Researcher: The target is a bacterial tryptophan synthase beta chain-like PALP domain-containing protein.

Target sequence: MTPLLRWGNAVLKLELFRPRGAVSDRAPPPADGAELTGNQALSFARHGGELALRGVVTHEMREALRLWGTRIKPRGEPWKPDPAVFARTVGAELVAQLLAPPLFVVCPAGDGAALLGIVSALRQRWPAVRGVTLVAAGEELPDLPRSADLPSEIERVAVTRADAAAARARVARELGLLAGHAGAAAAAWAHEHGGVAIVSGPGEREFTLDVSP

Starting minibinder: GEFDNIKFWSPEKGFKYDKKEYEKLKKLSLKELIEVAEKNAKYFTNQIFISLIDYDKLSEKEKKEAFEMYRKLAPVFVESYEEYLEKKAKEKKS

Computed backbone of the complex, before any changes:
Amino acid sequence: MTPLLRWGNAVLKLELFRPRGAVSDRAPPPADGAELTGNQALSFARHGGELALRGVVTHEMREALRLWGTRIKPRGEPWKPDPAVFARTVGAELVAQLLAPPLFVVCPAGDGAALLGIVSALRQRWPAVRGVTLVAAGEELPDLPRSADLPSEIERVAVTRADAAAARARVARELGLLAGHAGAAAAAWAHEHGGVAIVSGPGEREFTLDVSP
Amino acid sequence: GEFDNIKFWSPEKGFKYDKKEYEKLKKLSLKELIEVAEKNAKYFTNQIFISLIDYDKLSEKEKKEAFEMYRKLAPVFVESYEEYLEKKAKEKKS
């Protein structure tokens, strides 16, 4: 089980501790040539593999893909993982680890299937649990698109790049966690509002975003 | 030692992979990897550390040890990262 870390009113589920640093590690590999975000692609990167990329993909993510010997195709089929996979993995772990019902579960929209699975699993024990997703308010970031293809019951919260960057710096300094912008924004939202934040995507993959827009 | 100069990150150059050094690190035990990470904390990112361990296969004691090391490394690395940001801000002003 990946660890929990309490931060005030928040509980952080540290998917940073997956071998590839992301919640997508929980899912079975897609077919070669699948179209993935940068962090999803790194979950499935392997020598001689092929993947397509979508969304914001940083220099660091591309270097990591090269380290694992993965080739990048121009196009692919969007990856649509079954939320039940995440319900049985991350969700089941949270049901076992949490001592009290969380009011919210917050996850960036880039990992929407994980959010759905986790909310589903938690609601079996705690029916009042609410799902919250984060979208970009302007400039997109890794795992932080401007919109979410999720049920209307999932609350959307828009996050600016500046707020995500401040959250990332604060999480690093206060908690000793170097999270990506989207994961740090989820942590900061849960810190303010209470609940569980899914912290996925290593912060080392995003340094070029901190220097230049 | 063999790993005294691990430089996957520096405040001067940013992030840089060395594939040869990475492959050597993959052969280390958790204890050996922790020792390398401590020696190279400014240059040895959380991503590199986590990518080299199989966290799910660790015992509960080993998981706690790995988590504590991860939290030890991040403040040291954040200091190096802030140095990098300061240098990049100076470059933009000139």

Modeller: Nothing here has been measured; every structure and every effect on binding is computed.

Researcher: True or false: A74E is predicted to weaken the binder.

Modeller: True, greatly. The binder's Ala74 rests against target Gly176, and with glutamate no reliable pose emerges. A larger, charged side chain probably fits poorly so near the target's backbone. The starting design remains the template, the best so far, on which each step builds.

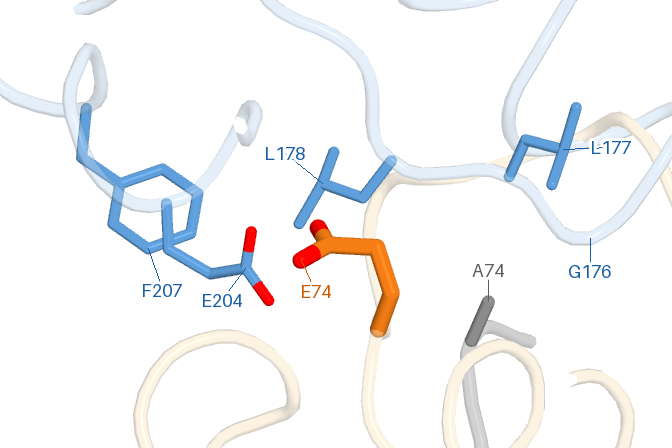
A74E overlaid on the earlier pose near target Gly176 and Leu177, with the old side chain gray, the new orange and target residues blue. Throughout, dashed lines are the polar contacts of just the one model drawn; a bond that most other predictions lack is treated as absent in the text.

Researcher: Would F15W+A66Q be expected to bind less well than the template?

Modeller: Yes, far less well. Binder Phe15 only grazes target His59, Glu60 and Glu63, and binder Ala66 grazes target Phe17. Both swaps add bulk, and the variant has no dependable placement, but either could be responsible.

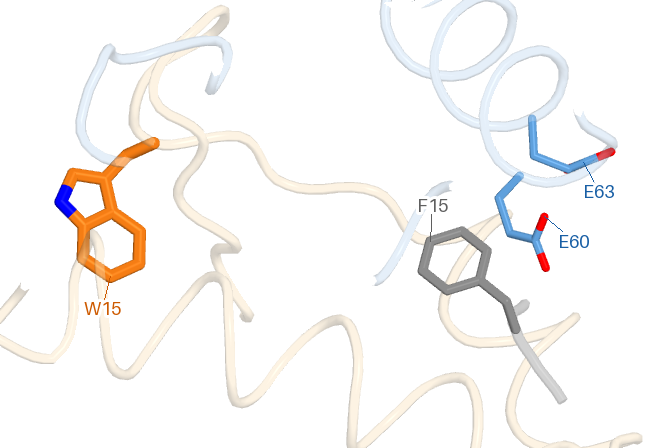
F15W overlaid on the earlier pose beside target Glu60 and Glu63.

Researcher: Would Y70A+E82D hurt the predicted grip?

Modeller: Yes, plainly, and the pose becomes uncertain. Binder Tyr70 lies against target Phe17 and Leu177, while binder Glu82 forms a salt bridge with target Arg173. Alanine removes the ring and aspartate shortens the acid's reach, so both may contribute.

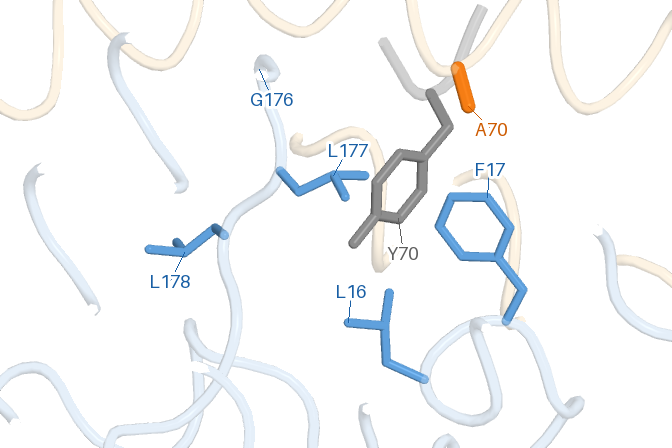
Y70A with target Phe17, Leu177 and Leu178.

Researcher: Does R71Q give better predicted affinity?

Modeller: Yes, clearly better. In the binder's fourth helix, Arg71 hydrogen-bonds to the backbone of target Leu175, whereas glutamine only brushes target Leu5. These contacts don't explain the gain. This variant becomes the template.

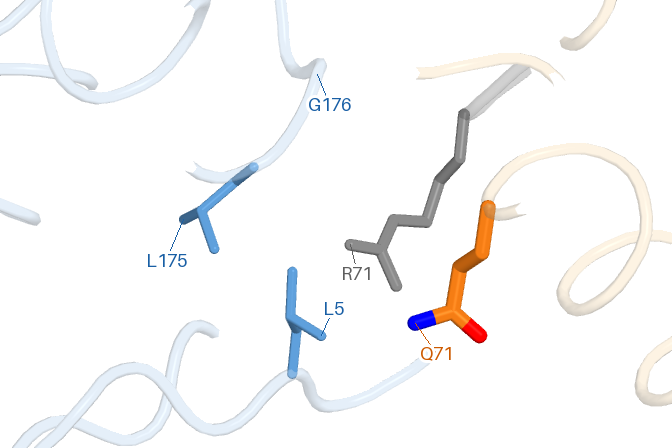
R71Q with target Leu5, Leu175 and Gly176.

Researcher: Is modelled binding gained or reduced with I50M+Y81K+L85K?

Modeller: Gained, by a lot. Binder Met50 keeps isoleucine's contact with target Phe17. Binder Lys81 still lies against target Phe207 and replaces tyrosine's hydrogen bond to target Asp210 with a salt bridge, despite the like charge of target Arg168 nearby. Binder position 85 shifts its contact from target Asp210 to Val211.

Elsewhere, binder Tyr22 gains contacts with target Leu67 and Trp68, and binder Ser51 a backbone hydrogen bond with target Pro19, though binder Gln47 loses some packing. Lysine plausibly suits the acidic Asp210, but no swap can take sole credit. All three enter the template.

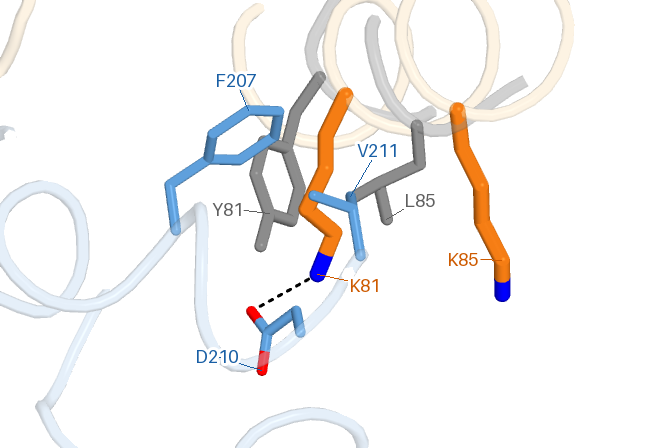
Y81K and L85K near target Phe207, Asp210 and Val211, with the old binder overlaid on the new pose.

Researcher: True or false: Y17E lowers predicted affinity.

Modeller: True, sharply. Tyr17, in a binder loop, covers target Glu63, Ala64 and Leu67. Glutamate leaves no trustworthy pose, probably because it gives up the ring and brings negative charge toward an acidic residue.

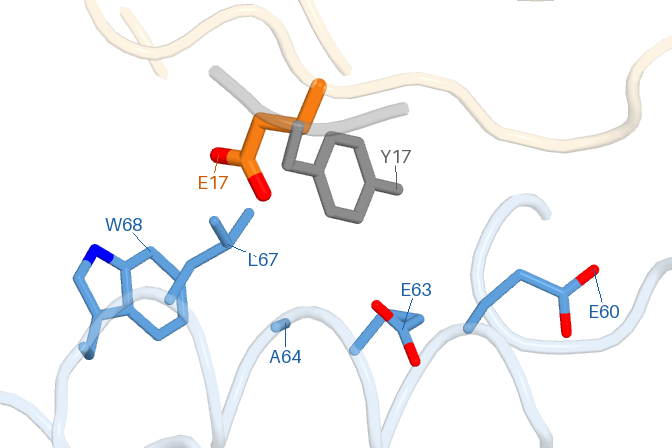
Y17E with target Glu63, Ala64 and Leu67.

Researcher: Should we expect F15A+F77Y to bind less well?

Modeller: Yes, much less well, with no reliable pose. Binder Phe15 now sits against target Glu60, Glu204 and Phe207, and binder Phe77 against target Leu178, Glu204 and Phe207. Removing one ring and adding a polar hydroxyl to the other could each disturb this shared patch.

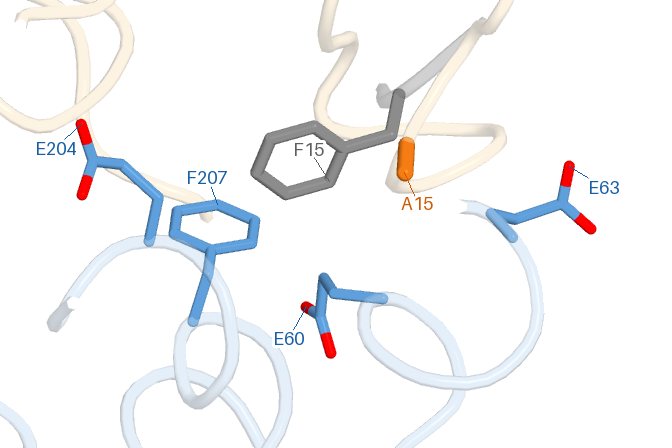
F15A overlaid on the earlier pose near target Glu60, Glu204 and Phe207.

Researcher: Would D56H+F77Y loosen the modelled grip?

Modeller: Yes, severely, and the binder adopts a different pose. Its Asp56 forms a salt bridge with target Arg18 and a hydrogen bond to the backbone of target Thr2; histidine instead rests on target Pro19. Binder Tyr77 makes no lasting contact. Losing the charge pair may matter, but the swaps can't be separated.

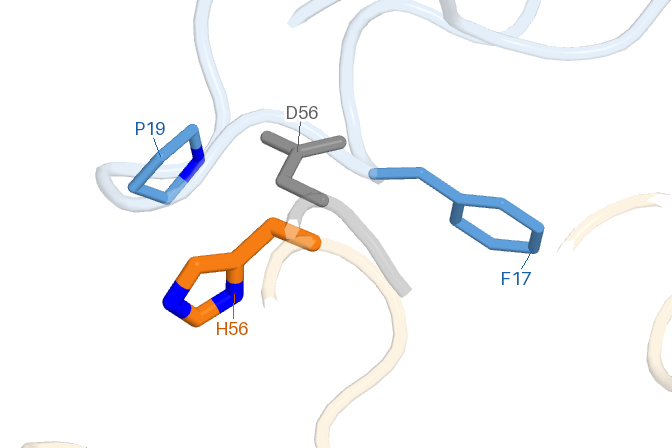
D56H near target Phe17 and Pro19, with the old binder overlaid on the new pose.

Researcher: Does F15Y+I48L improve computed affinity?

Modeller: No, it is far poorer, and the placement is unreliable. The added hydroxyl may sit badly in binder Phe15's site among target Glu60, Glu204 and Phe207. Binder Ile48 only skims target Leu67, but reshaping it could affect the binder's own packing.

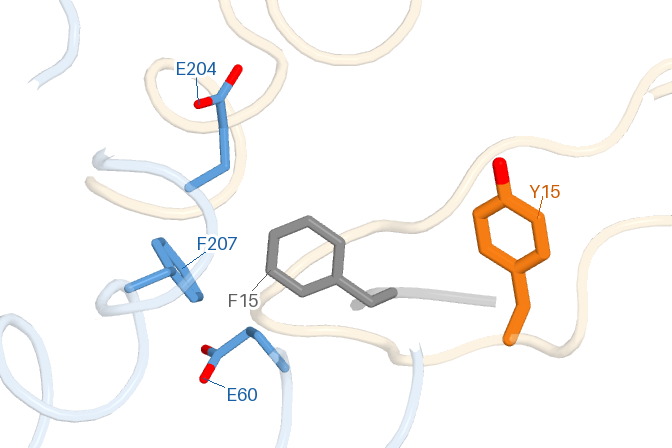
F15Y overlaid on the earlier pose near target Glu60, Glu204 and Phe207.

Researcher: With Y70L, is predicted binding gained or reduced?

Modeller: Greatly reduced, with no settled pose. Besides covering target Phe17 and Leu177, binder Tyr70 hydrogen-bonds to the backbone of target Leu178. Leucine, like alanine earlier, has neither ring nor hydroxyl, suggesting that a merely hydrophobic side chain is not enough.

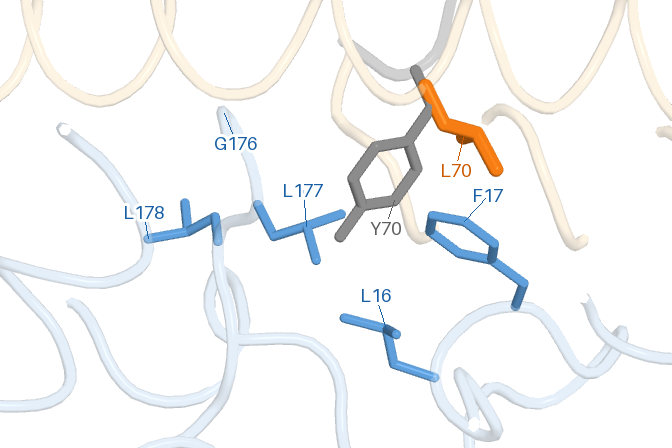
Y70L with target Phe17, Leu177 and Leu178.

Researcher: True or false: Y22L makes a weaker binder in the predictions.

Modeller: True, much weaker. Tyr22, in the binder's first helix, lies against target Leu67 and Trp68 and hydrogen-bonds to the latter. Leucine keeps no stable contact, probably lacking the reach. Binder Gln47 also loses target Arg205, and new contacts elsewhere don't appear to compensate.

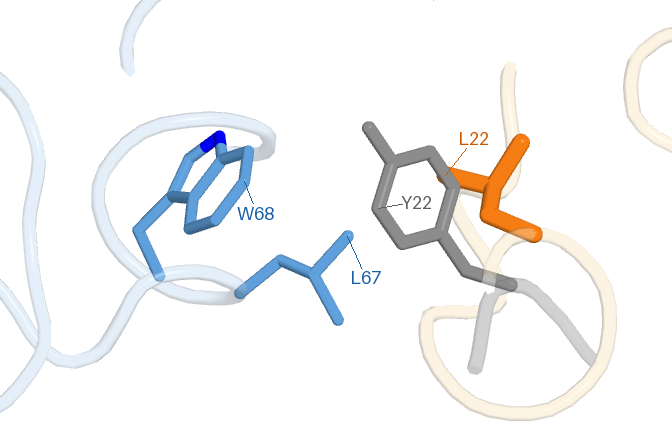
Y22L with target Leu67 and Trp68.

Researcher: Would Y17V be predicted to bind less well?

Modeller: Yes, by a wide margin. Binder Val17 keeps target Leu67 but loses Glu63 and Ala64, and binder Phe15 comes away from target Glu204 and Phe207. Valine is uncharged, so this and the glutamate result together point to a need for the broad ring.

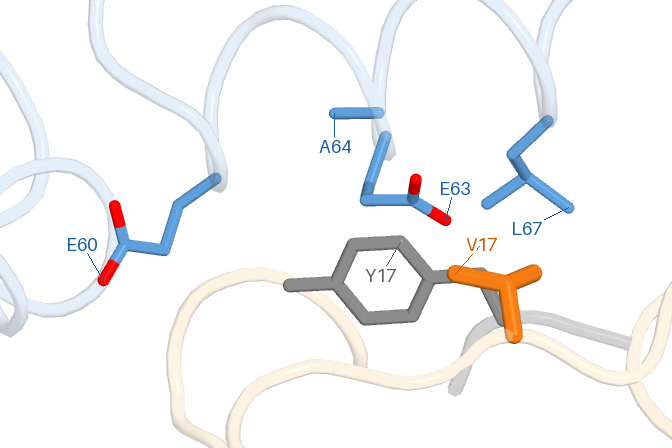
Y17V with target Glu63, Ala64 and Leu67.

Researcher: Would S51I+Y84W hurt the expected grip?

Modeller: Yes, badly, leaving no credible pose. Binder Ser51 shares a backbone hydrogen bond with target Pro19 and touches target Trp68, while binder Tyr84 rests on target Phe207. Either larger replacement might crowd its site.

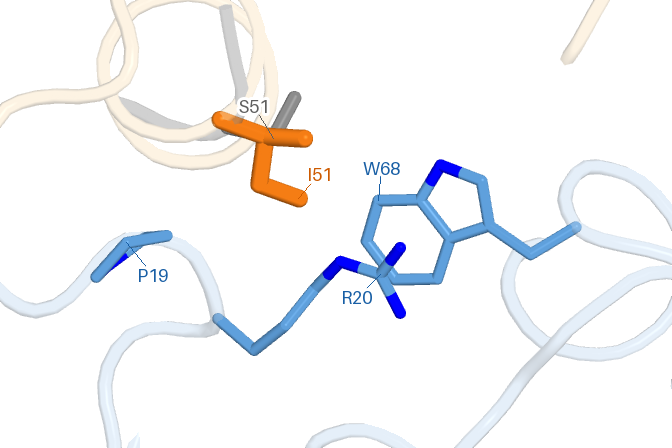
S51I overlaid on the earlier pose near target Pro19, Arg20 and Trp68.

Researcher: Does N46P+P75K raise predicted affinity?

Modeller: Yes, clearly. In the binder's third helix, Pro46 trades asparagine's backbone hydrogen bond to target Glu204 for nonpolar contact with target Leu178. Binder position 75 makes no lasting contact before or after. Binder Phe15 leaves target Phe207 but gains Arg205 and a backbone hydrogen bond to Glu63, while binder Tyr17 moves from target Glu63 and Ala64 toward Trp68. Either swap could drive this resettling, and both join the template.

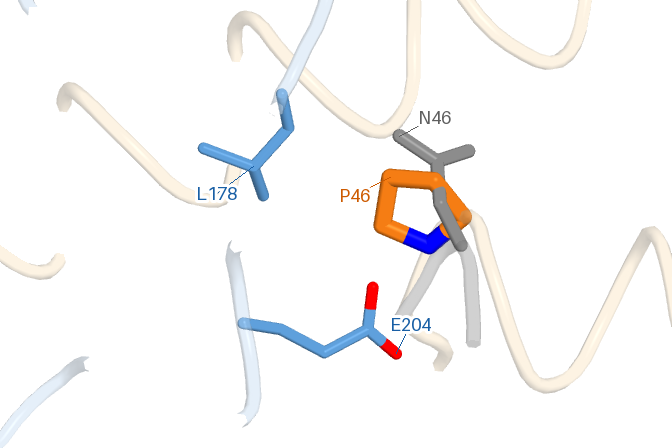
N46P with target Leu178 and Glu204.

Researcher: Is computed binding gained or reduced with T45M+I48M+Q71S?

Modeller: Heavily reduced. Binder Met45 still touches target Glu204 but lacks threonine's hydrogen bond, and binder Met48 loses isoleucine's faint contact there. Binder Gln71 bonds to target Leu175's backbone in this template; serine bonds to Gly176's instead. Binder Phe15 also leaves target Glu60, Glu63 and Glu204, so the cause may be shared.

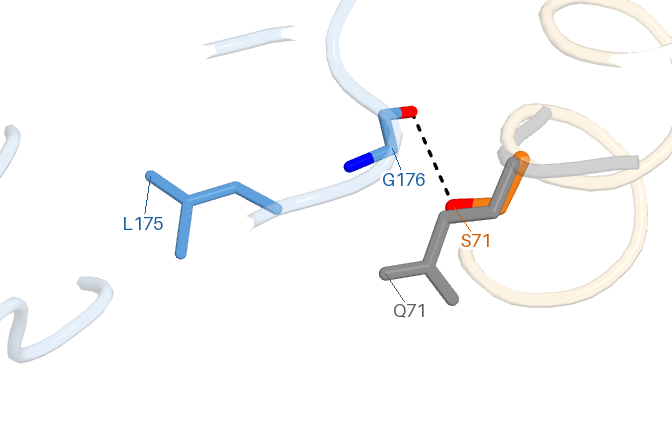
Q71S with target Leu175 and Gly176.

Researcher: True or false: S51K+K63L weakens modelled binding.

Modeller: True, greatly. Binder Lys51 presses on target Pro19, which serine now only grazes, and binder Leu63 loses lysine's light touch on target Met1. The pose shifts, separating binder Trp9 from target Phe207 and binder Phe15 from target Glu60 and Glu63. As with isoleucine, bulk at position 51 is a suspect, though neither swap appears alone.

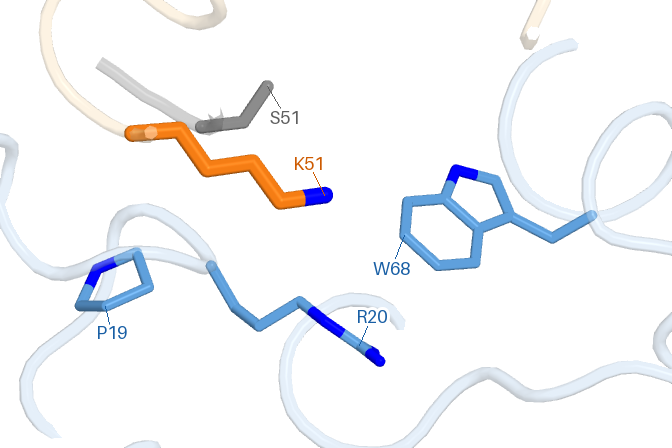
S51K with target Pro19, Arg20 and Trp68.

Researcher: Would F15G+Y55I be expected to bind less well?

Modeller: Yes, plainly. Binder Gly15 loses phenylalanine's contacts with target Glu60, Glu63, Glu204 and Arg205. Binder Tyr55 lies against target Pro3 and Phe17, whereas isoleucine only skims that area. Binder Thr45 also loses its hydrogen bond to target Glu204. Both missing rings may contribute.

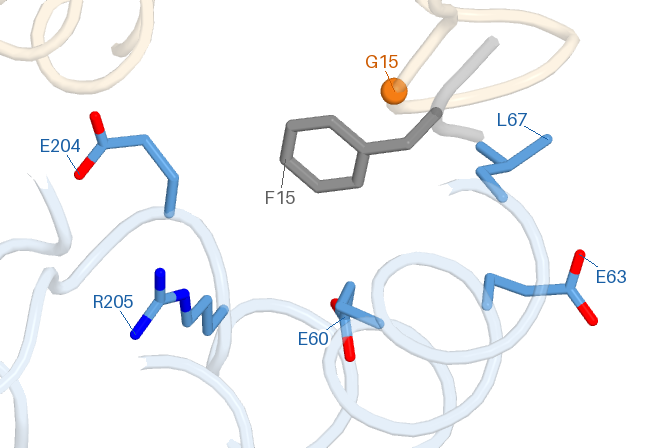
F15G with target Glu60, Glu63, Glu204 and Arg205.

Researcher: Which design is best overall?

Modeller: The one carrying N46P+I50M+R71Q+P75K+Y81K+L85K. It is predicted to bind far better than the start, with a confidently modelled interface.

Final sequence: GEFDNIKFWSPEKGFKYDKKEYEKLKKLSLKELIEVAEKNAKYFTPQIFMSLIDYDKLSEKEKKEAFEMYQKLAKVFVESKEEYKEKKAKEKKS

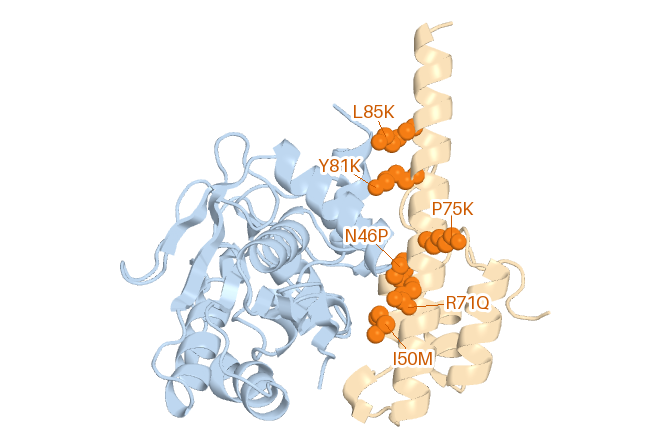
The final complex, with the target pale blue, the binder pale orange and side chains that differ from the start as orange spheres.

Researcher: What does this target want from a binder?

Modeller: The predictions favor aromatic rings across its nonpolar patches. Binder Tyr55, Phe67 and Tyr70, with Met50, surround target Phe17, while binder Trp9, Phe77 and Tyr84 meet target Phe207. Single swaps argue most directly for tyrosine at binder positions 17, 22 and 70, although Tyr22 is not among the final contacts. Binder Phe15 also looks worth keeping, but it only ever changes alongside another swap.

Polar partners complete the favored interface: binder Asp56 for target Arg18, Lys81 for target Asp210, Thr45 for target Glu204, and Gln47 and Gln71 for the target's backbone. Binder Pro46 against target Leu178 and Lys85 against target Val211 belong to favorable combinations.

The predictions disfavor replacing those tyrosines with smaller side chains, putting an acid at binder position 17 or 74 and, less certainly, enlarging binder Ser51 or adding a hydroxyl to binder Phe77.